User: What is the target, and where does the binder sit on it?

Reply: It is the large ribosomal subunit protein uL11B/uL11C of Bacillus cereus. The site comprises a proline-rich loop and neighbouring helices, offering nonpolar surface, backbone groups for hydrogen bonding and a charged lysine.

User: Here is the target: MAKKVLKVVKIQLPAGKANPAPPVGTVLGPTGVNIMMVCKEYNALTQGQAGMIIPAEITIYEDRSFSMKIKTAPVAELLKREAGISKGSGEPNKSKIGSITEEKLREIAEYKFPDMNAASVEAAMRTIEGTARSMGITVQK

And the starting minibinder, 89 residues long: PSLKEIVEEIAKIVEESEDIFEEKEELLRLQKEFIEKVEKGDYKDEYLKSLYYVIKSFYNALKNGEEVPDDKEIREIFLEMLRIWLEKQ

Predicted complex (target, then binder):
């Protein structure tokens, strides 16, 4: 008999650094799930992605067990990280705030490809380049 | 004993024990006392609420013979949470 879902929780935490401080403990607590096991699983699944904020979807079942699905970091976060910026445009004027190489764009596209509905890595690159331009990030070819 | 004293004893056991399961009965006693004291009190601190749920889930897993992670990384995460709360007491 399939387990009945009690609740679905979405969180974003630093990779490898999940901890039960608020809001994690207070969101998960009422479900009865083993909060430390959730943190352990998150850290195991995000191992090797240090420095990124990784979204996770946690499905909690009636018997207090859980399952977890992590996603790749958001495209905007990846672009800011590769371009060396910590925030958006910074000034009220529209200006270019950073740049990335085409090689870095390809690396991002390859990383994101499993989470995208693109027909190829090249198509994914064009989509991500569009996002970069909207943020003020130029692609150096 | 106060909440602070209970948490200090729990932290000592987790920090010093090579195998928390050898200290199972003492841990269960302390955790139960903590849980009961928080539930009877009128505490509004969000950090304490989170700590309450962490200790409660640990207690229930340990009491029921369920899997309780006892590796170095998990211990350090738990101990850090306890230390942060204790510093504010």
């Amino acid at each position: 008999m399939a387990k009945k879902v009690l609740k679905v929780v979405k969180i974003q935490l630093p990779a490898g650094k999940a901890n039960p401080a608020p809001p994690v403990g207070t969101v998960l607590g009422p479900t009865g799930v083993n909060i430390m096991m959730v943190c352990k699983e998150y850290n195991a699944l995000t191992q090797g992605q240090a420095g990124m904020i990784i979204p996770a979807e946690i499905t909690i079942y009636e018997d207090r067990s859980f399952s977890m699905k992590i996603k790749t970091a958001p495209v905007a976060e990846l672009l800011k990280r590769e371009a060396g910026i910590s925030k958006g445009s910074g000034e009220p004027n529209k200006s270019k705030i950073g740049s990335i190489t085409e090689e870095k764009l390809r690396e991002i596209a390859e990383y994101k490809f499993p989470d995208m509905n693109a027909a190829s890595v090249e198509a994914a690159m064009r989509t991500i380049e569009g996002t970069a331009r909207s943020m003020g990030i130029t692609v150096q070819k | 004993p106060s909440l602070k004293e209970i948490v200090e004893e729990i932290a000592k056991i987790v920090e010093e024990s090579e195998d928390i399961f050898e200290e199972k009965e003492e841990l269960l006693r302390l955790q139960k006392e903590f849980i009961e004291k928080v539930e009877k009190g009128d505490y509004k601190d969000e950090y304490l609420k989170s700590l309450y749920y962490v200790i409660k889930s640990f207690y229930n897993a340990l009491k029921n013979g369920e899997e309780v992670p006892d590796d170095k990384e998990i211990r350090e995460i738990f101990l850090e949470m306890l230390r942060i709360w204790l510093e504010k007491q």

How do they meet?

Reply: The binder's third helix lies across target Pro20, Pro22, Gly25, Pro30 and Met36. Its fourth helix reaches target Asn19, Pro20, Met36 and Lys40, and binder Asp71, in the connecting loop, forms a salt bridge with that lysine. All structures and outcomes here are computed rather than measured, with each effect judged by comparing predicted interfaces. Every variant is built on the reference, the best design so far, and compared with it.

User: What does p.Tyr47Phe + p.Tyr53Gln do?

Reply: It comes out behind in the prediction. Phe47 adds target Ala21 to its Pro22 contact, but Gln53 loses the tyrosine's contact with target Pro30 while reaching Gly25. Aromatic rings stack well against proline, which may explain the cost.

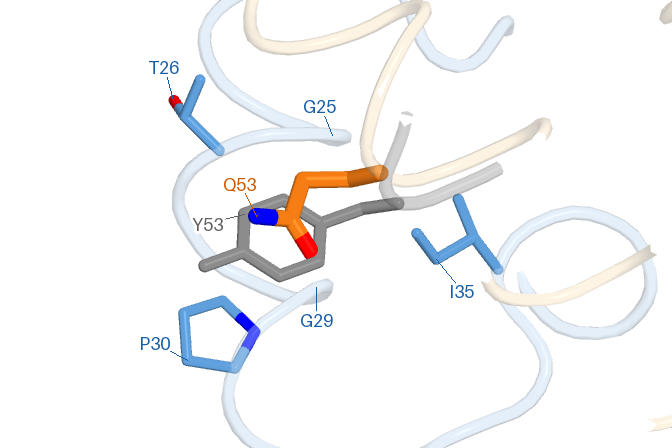
Binder p.Tyr53Gln near target Gly25, Gly29 and Pro30, with the old side chain gray, the new orange and target residues blue. Only one of the repeated predictions is pictured each time, with dashes for its possible hydrogen bonds; some don't hold up in repeat predictions, and the text doesn't count them.

User: And p.Val54Met + p.Ser57Thr + p.Glu66Tyr + p.Pro69Leu?

Reply: The score is about level, so the reference stays. Thr57 settles against target Asn34, while position 54 loses target Ile35, position 66 its salt bridge to target Arg64, and position 69 target Met37. Those contacts may be dispensable, or offset by the new ones.

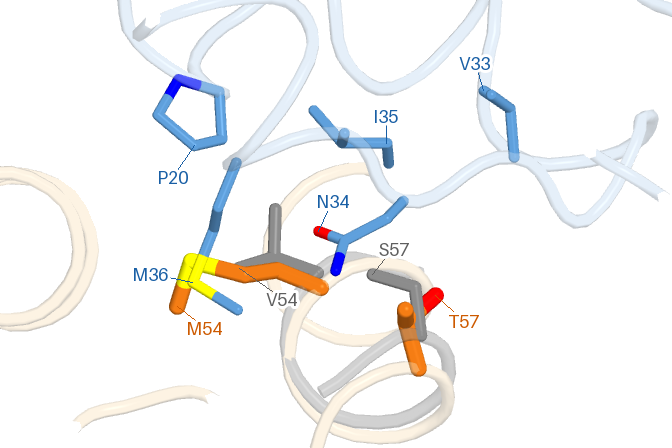
Binder p.Val54Met + p.Ser57Thr beside target Pro20, Asn34, Ile35 and Met36.

User: How about p.Tyr47Trp + p.Ser57Asn?

Reply: This variant is predicted to bind more tightly and becomes the reference. In the third helix, Trp47 covers target Ala21 as well as Pro22. Where serine only grazed the surface, Asn57 hydrogen-bonds to the backbone of target Ile35. Either the broader ring or the amide's longer reach could be responsible.

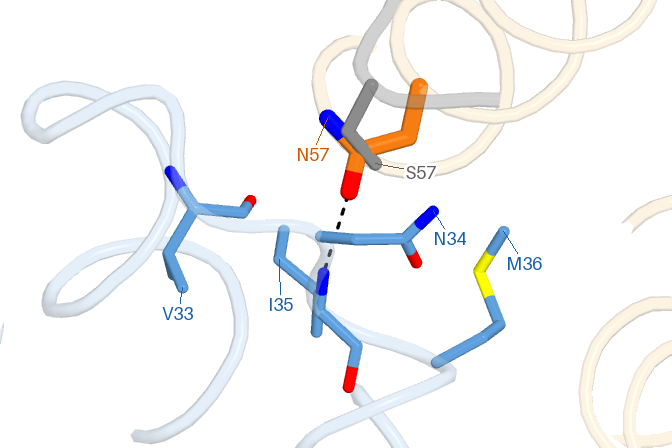
Binder p.Ser57Asn alongside target Val33 through Met36.

User: What happens with p.Lys49Asp + p.Val54Glu + p.Phe58Arg + p.Glu73Asp?

Reply: It is far inferior by the score, and the binder cannot be placed reliably. Val54 and Phe58 both lay against target Met36, so charges there plausibly disrupt a nonpolar patch, though there are no dependable new contacts to confirm this.

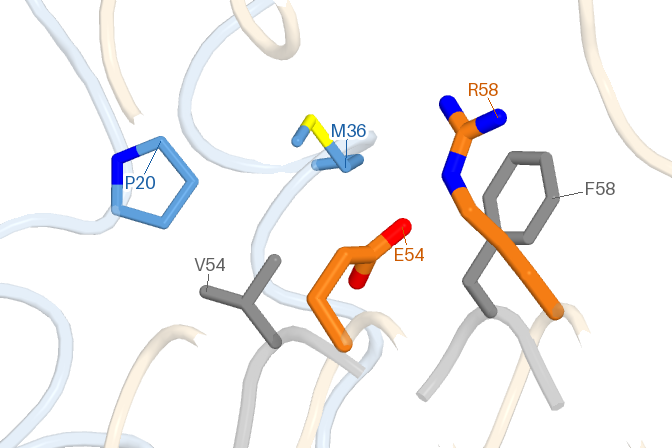
Binder p.Val54Glu + p.Phe58Arg with target Pro20 and Met36.

User: What of p.Lys49Ile + p.Phe78Tyr + p.Ile84Glu?

Reply: The prediction is essentially unchanged, and the mutations are not kept. Marginal contacts firm up: Ile49 meets target Thr26, Tyr78 meets target Met36, and Glu84 hydrogen-bonds to target Asn19. The contacts do not explain why no benefit follows.

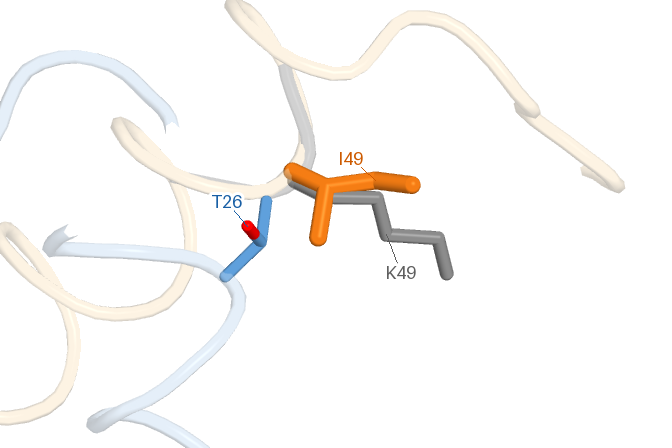
Binder p.Lys49Ile next to target Thr26.

User: And p.Ser50Gly + p.Ala61Met?

Reply: This pair is predicted to bind more weakly. Ser50 rested on target Pro22 and Gly25, whereas glycine hardly reaches the target, and Met61 only brushes target Asn34. Binder Ile77 also leaves target Pro20. Looser packing around the proline-rich loop may be the cause in this setting.

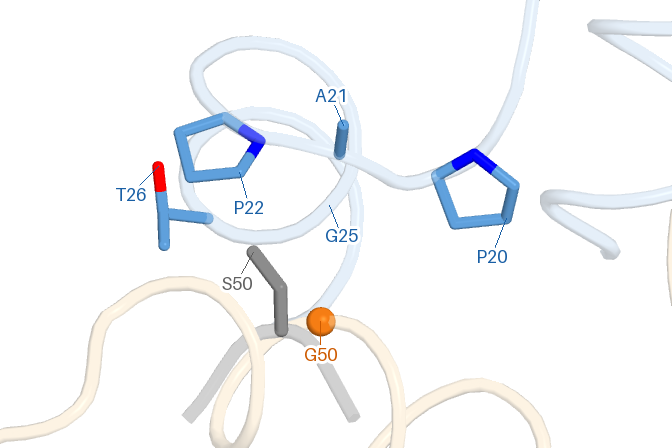
Binder p.Ser50Gly facing target Pro20, Pro22, Gly25 and Thr26.

User: How does p.Val54Gly + p.Ala61Met + p.Glu80Asp fare?

Reply: It comes out ahead in the prediction, and all three mutations carry forward. Gly54 gives up most of valine's contact with target Pro20 and Met36, but Met61 now lies against that methionine, and Asp80 just reaches target Asn19. Binder Ser50 gains a hydrogen bond to the backbone of target Pro20. Removing valine's bulk may let the helix seat differently, although no mutation is isolated.

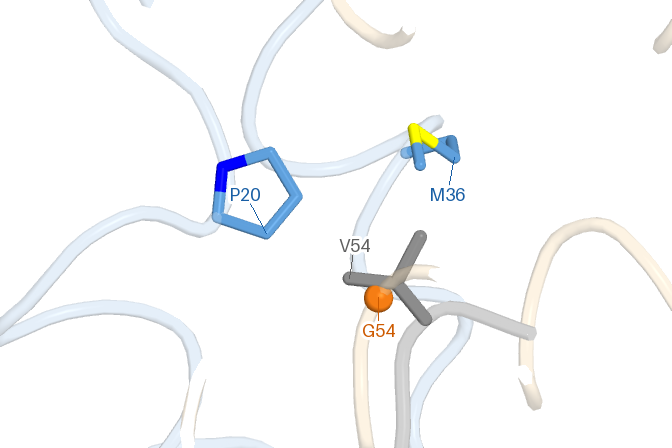
Binder p.Val54Gly opposite target Pro20 and Met36.

User: What about p.Glu46Lys + p.Phe58Tyr + p.Met61His + p.Ile84Val?

Reply: By the score, it is inferior. Contacts at 46 and 58 hold, but His61 trades target Met36 for a hydrogen bond to Asn34, while binder Asn57 loses its bonds to both. Val84 retreats from target Ala21. Histidine may be competing with Asn57 for a partner.

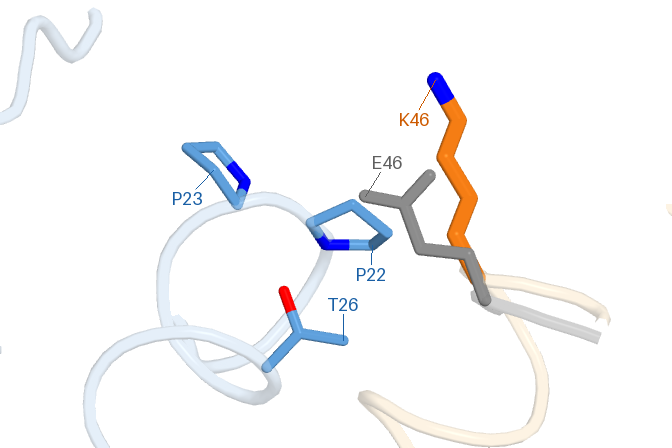
Binder p.Glu46Lys near target Pro22, Pro23 and Thr26.

User: And p.Glu46Arg + p.Asn57Glu + p.Ile74Phe?

Reply: That variant falls far behind in the prediction. Arg46 still touches target Pro22. Glu57 keeps the backbone hydrogen bonds but loses the one to target Asn34, and Phe74 loses target Lys40. Unlike asparagine, a charged glutamate cannot donate a side-chain hydrogen bond and is costly to bury, which could contribute.

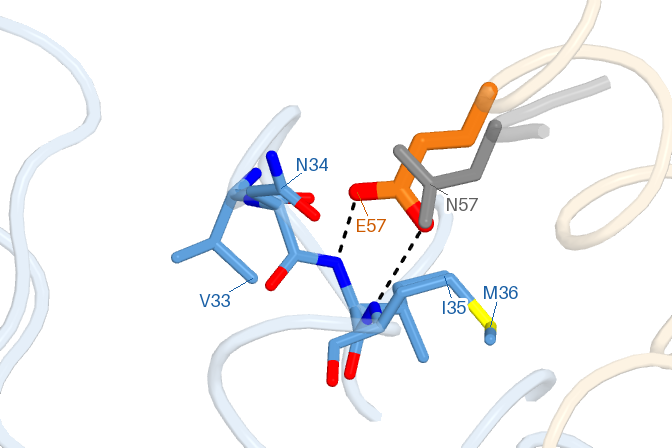
Binder p.Asn57Glu beside target Asn34, Ile35 and Met36.

User: What follows from p.Glu46Asp + p.Ile77Thr + p.Met81Gln?

Reply: It is predicted to bind much more weakly. Asp46 shifts from target Pro22 to Thr26, and Thr77, in the fourth helix, loses target Cys39 and Lys40. Gln81 gains a hydrogen bond to the backbone of target Pro20 as binder Ser50 loses its own. Threonine may be too polar to replace isoleucine here.

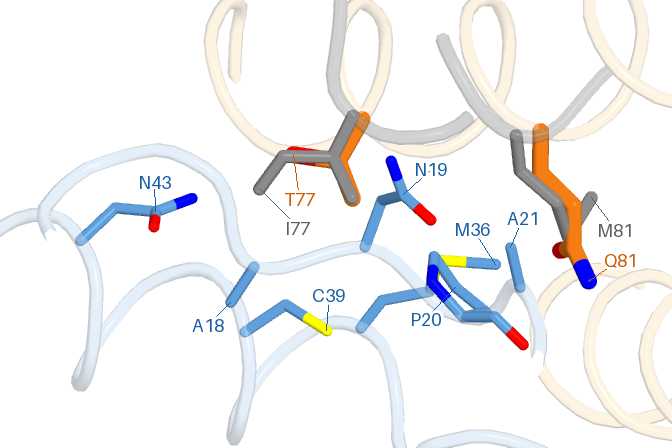
Binder p.Ile77Thr + p.Met81Gln with target Asn19, Pro20 and Cys39.

User: How about p.Lys49Ala + p.Ser50Tyr + p.Phe58Tyr + p.Ile77Asp?

Reply: This one is far inferior by the score, with no trustworthy arrangement of the complex. Ser50 fitted closely, bonding to the target backbone at Pro20 and Thr26, so tyrosine probably lacks room. Asp77 would also put a charge where isoleucine touched target Cys39.

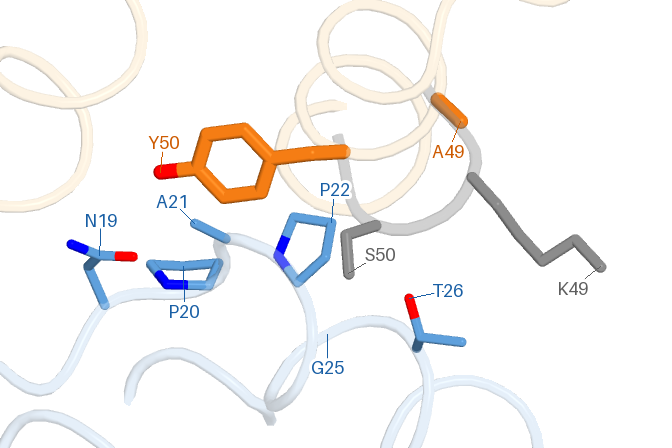
Binder p.Lys49Ala + p.Ser50Tyr near target Pro20, Pro22, Gly25 and Thr26.

User: And p.Glu46Trp + p.Asn57Ile + p.Asp71Glu?

Reply: It comes out behind in the prediction. Trp46 stays on target Pro22. Ile57 remains against target Asn34 and Ile35 but forms none of asparagine's hydrogen bonds, a likely cost. Glu71 loses the salt bridge to target Lys40, though binder Asp70 takes it over.

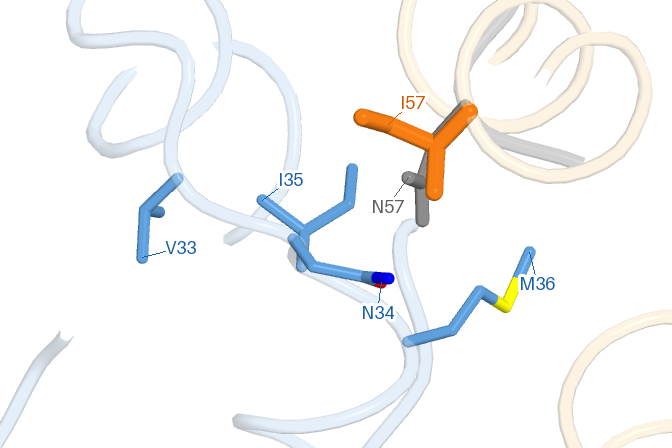
Binder p.Asn57Ile alongside target Val33 through Met36.

User: What does p.Ile74Asp + p.Phe78Val do?

Reply: The pair is predicted to bind more weakly. Val78 still contacts target Met36, but Asp74 leaves it and pairs with target Lys40, while binder Asp71 loses its bridge. Rearranged salt bridges apparently do not repay the reduced nonpolar cover on that methionine.

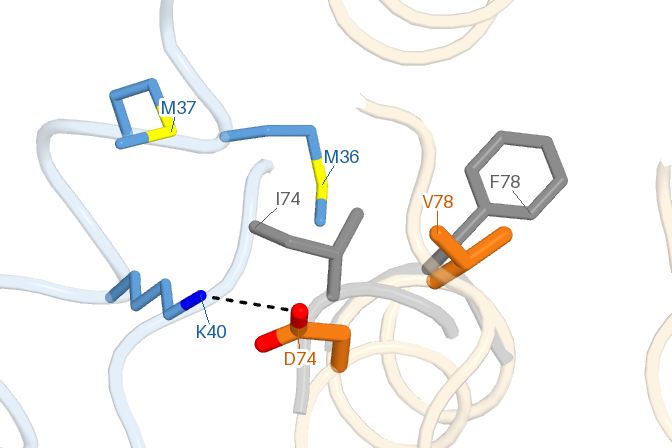
Binder p.Ile74Asp + p.Phe78Val by target Met36, Met37 and Lys40.

User: What about p.Phe58Met + p.Asp71Lys + p.Ile77Val?

Reply: It roughly ties in the prediction, leaving the reference in place. Met58 touches target Met36 more firmly than phenylalanine did, and Val77 keeps target Asn19 and Cys39. Lys71 cannot pair with target Lys40, but binder Asp70 again steps in, perhaps cushioning the charge reversal.

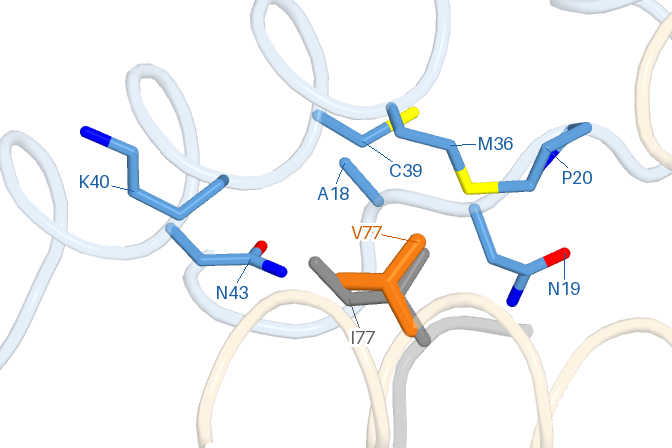
Binder p.Ile77Val near target Asn19, Cys39 and Lys40.

User: And p.Asn57Ile + p.Met61His?

Reply: The prediction puts it far behind. Ile57 loses asparagine's hydrogen bonds and touches only target Asn34, while His61 abandons target Met36 to bond with Asn34. Giving up both the backbone bonds and the methionine packing probably loosens this whole stretch.

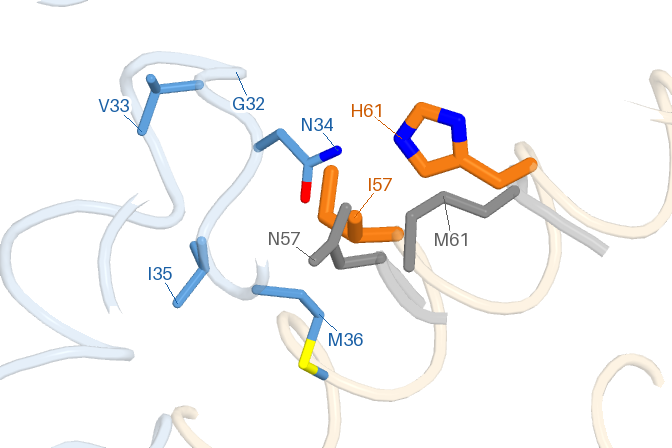
Binder p.Asn57Ile + p.Met61His facing target Asn34, Ile35 and Met36.

User: How does p.Lys49Arg + p.Asn57Glu + p.Asp71Leu + p.Glu73Leu fare?

Reply: It is predicted to bind far more weakly. Arg49 keeps target Thr26, but Glu57 again lacks the hydrogen bond to target Asn34, and binder Met61 leaves target Met36. Both leucines forfeit salt bridges to target Lys40, which binder Asp70 picks up. Both variants containing Glu57 drop sharply, which implicates it without isolating it.

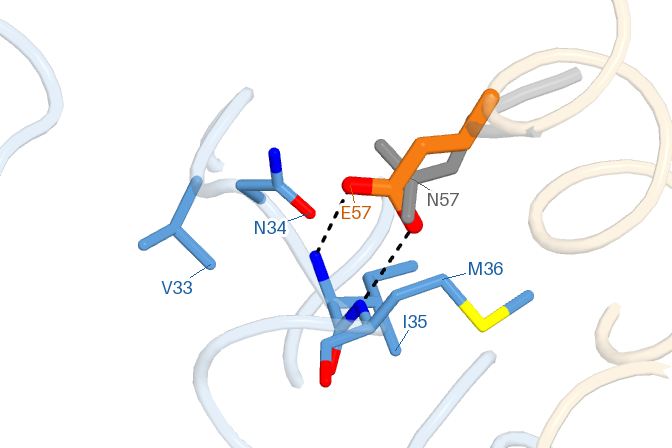
Binder p.Asn57Glu with target Val33 through Met36.

User: What of p.Glu73Asp + p.Met81Asn + p.Ile84Glu + p.Lys88Arg?

Reply: It is superior by the score and becomes the reference. Asn81 keeps target Pro20 and adds Asn19, which Glu84 now hydrogen-bonds and binder Asp80 leans against. Asp73 touches target Lys40 without the former salt bridge, and Arg88 makes no lasting contact. Polar partners around target Asn19 plausibly help together, since Glu84 made the same bond in an earlier variant without a gain.

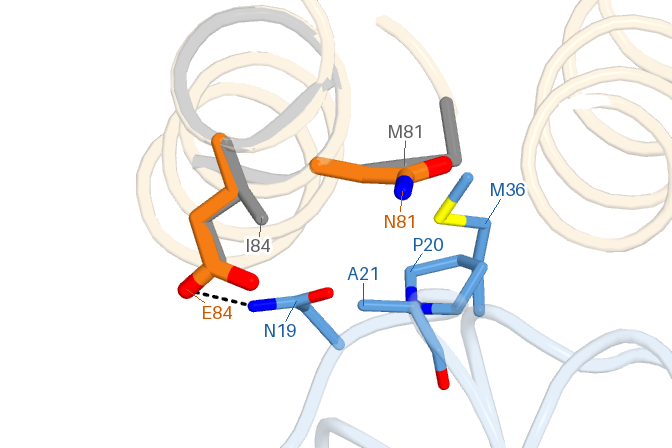
Binder p.Met81Asn + p.Ile84Glu beside target Asn19, Pro20 and Ala21.

User: And p.Glu9Lys + p.Ser50Gly + p.Glu67Lys?

Reply: The score hardly moves, so the reference stands. Positions 9 and 67 have no stable target contact before or after. Gly50 loses serine's close packing and its bond to the backbone of target Thr26. The contacts do not explain this tolerance, but it cautions against blaming glycine alone for the earlier setback.

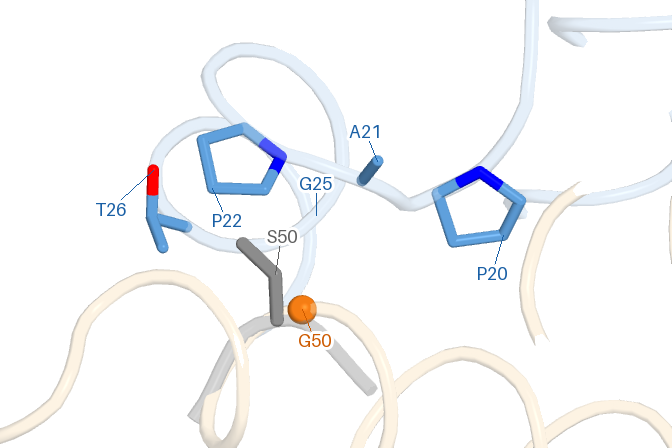
Binder p.Ser50Gly near target Pro20, Pro22, Gly25 and Thr26.

User: Which design is best overall?

Reply: The current reference, which has a confidently modelled interface and is predicted to bind far more tightly than the start. It carries p.Tyr47Trp + p.Val54Gly + p.Ser57Asn + p.Ala61Met + p.Glu73Asp + p.Glu80Asp + p.Met81Asn + p.Ile84Glu + p.Lys88Arg.

Its sequence is: PSLKEIVEEIAKIVEESEDIFEEKEELLRLQKEFIEKVEKGDYKDEWLKSLYYGIKNFYNMLKNGEEVPDDKDIREIFLDNLREWLERQ

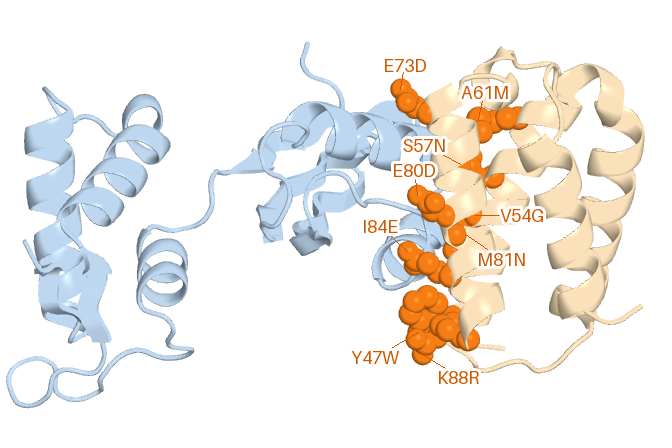
The whole final complex, with the target pale blue, the binder pale orange and side chains that differ from the start as orange spheres.

User: So what does this target want from a binder?

Reply: Mutations came in groups, so individual preferences are inferences. On the binder's third helix, the predictions favor asparagine at 57, hydrogen-bonded to target Asn34 and the backbone of Ile35 and Met36. They also favor aromatic rings at 47 and 53 against the target's prolines, with small residues at 50 and 54.

Nonpolar side chains at binder positions 61, 74 and 78 suit target Met36, as one at 77 suits target Cys39. Polar residues at 80, 81 and 84 suit target Asn19, and target Lys40 takes a nearby acid whose exact position seems flexible.

The predictions argue against glutamate or isoleucine at binder position 57, histidine at 61, bulk at 50, charges at 54 and 58, and polar replacements at 74 or 77.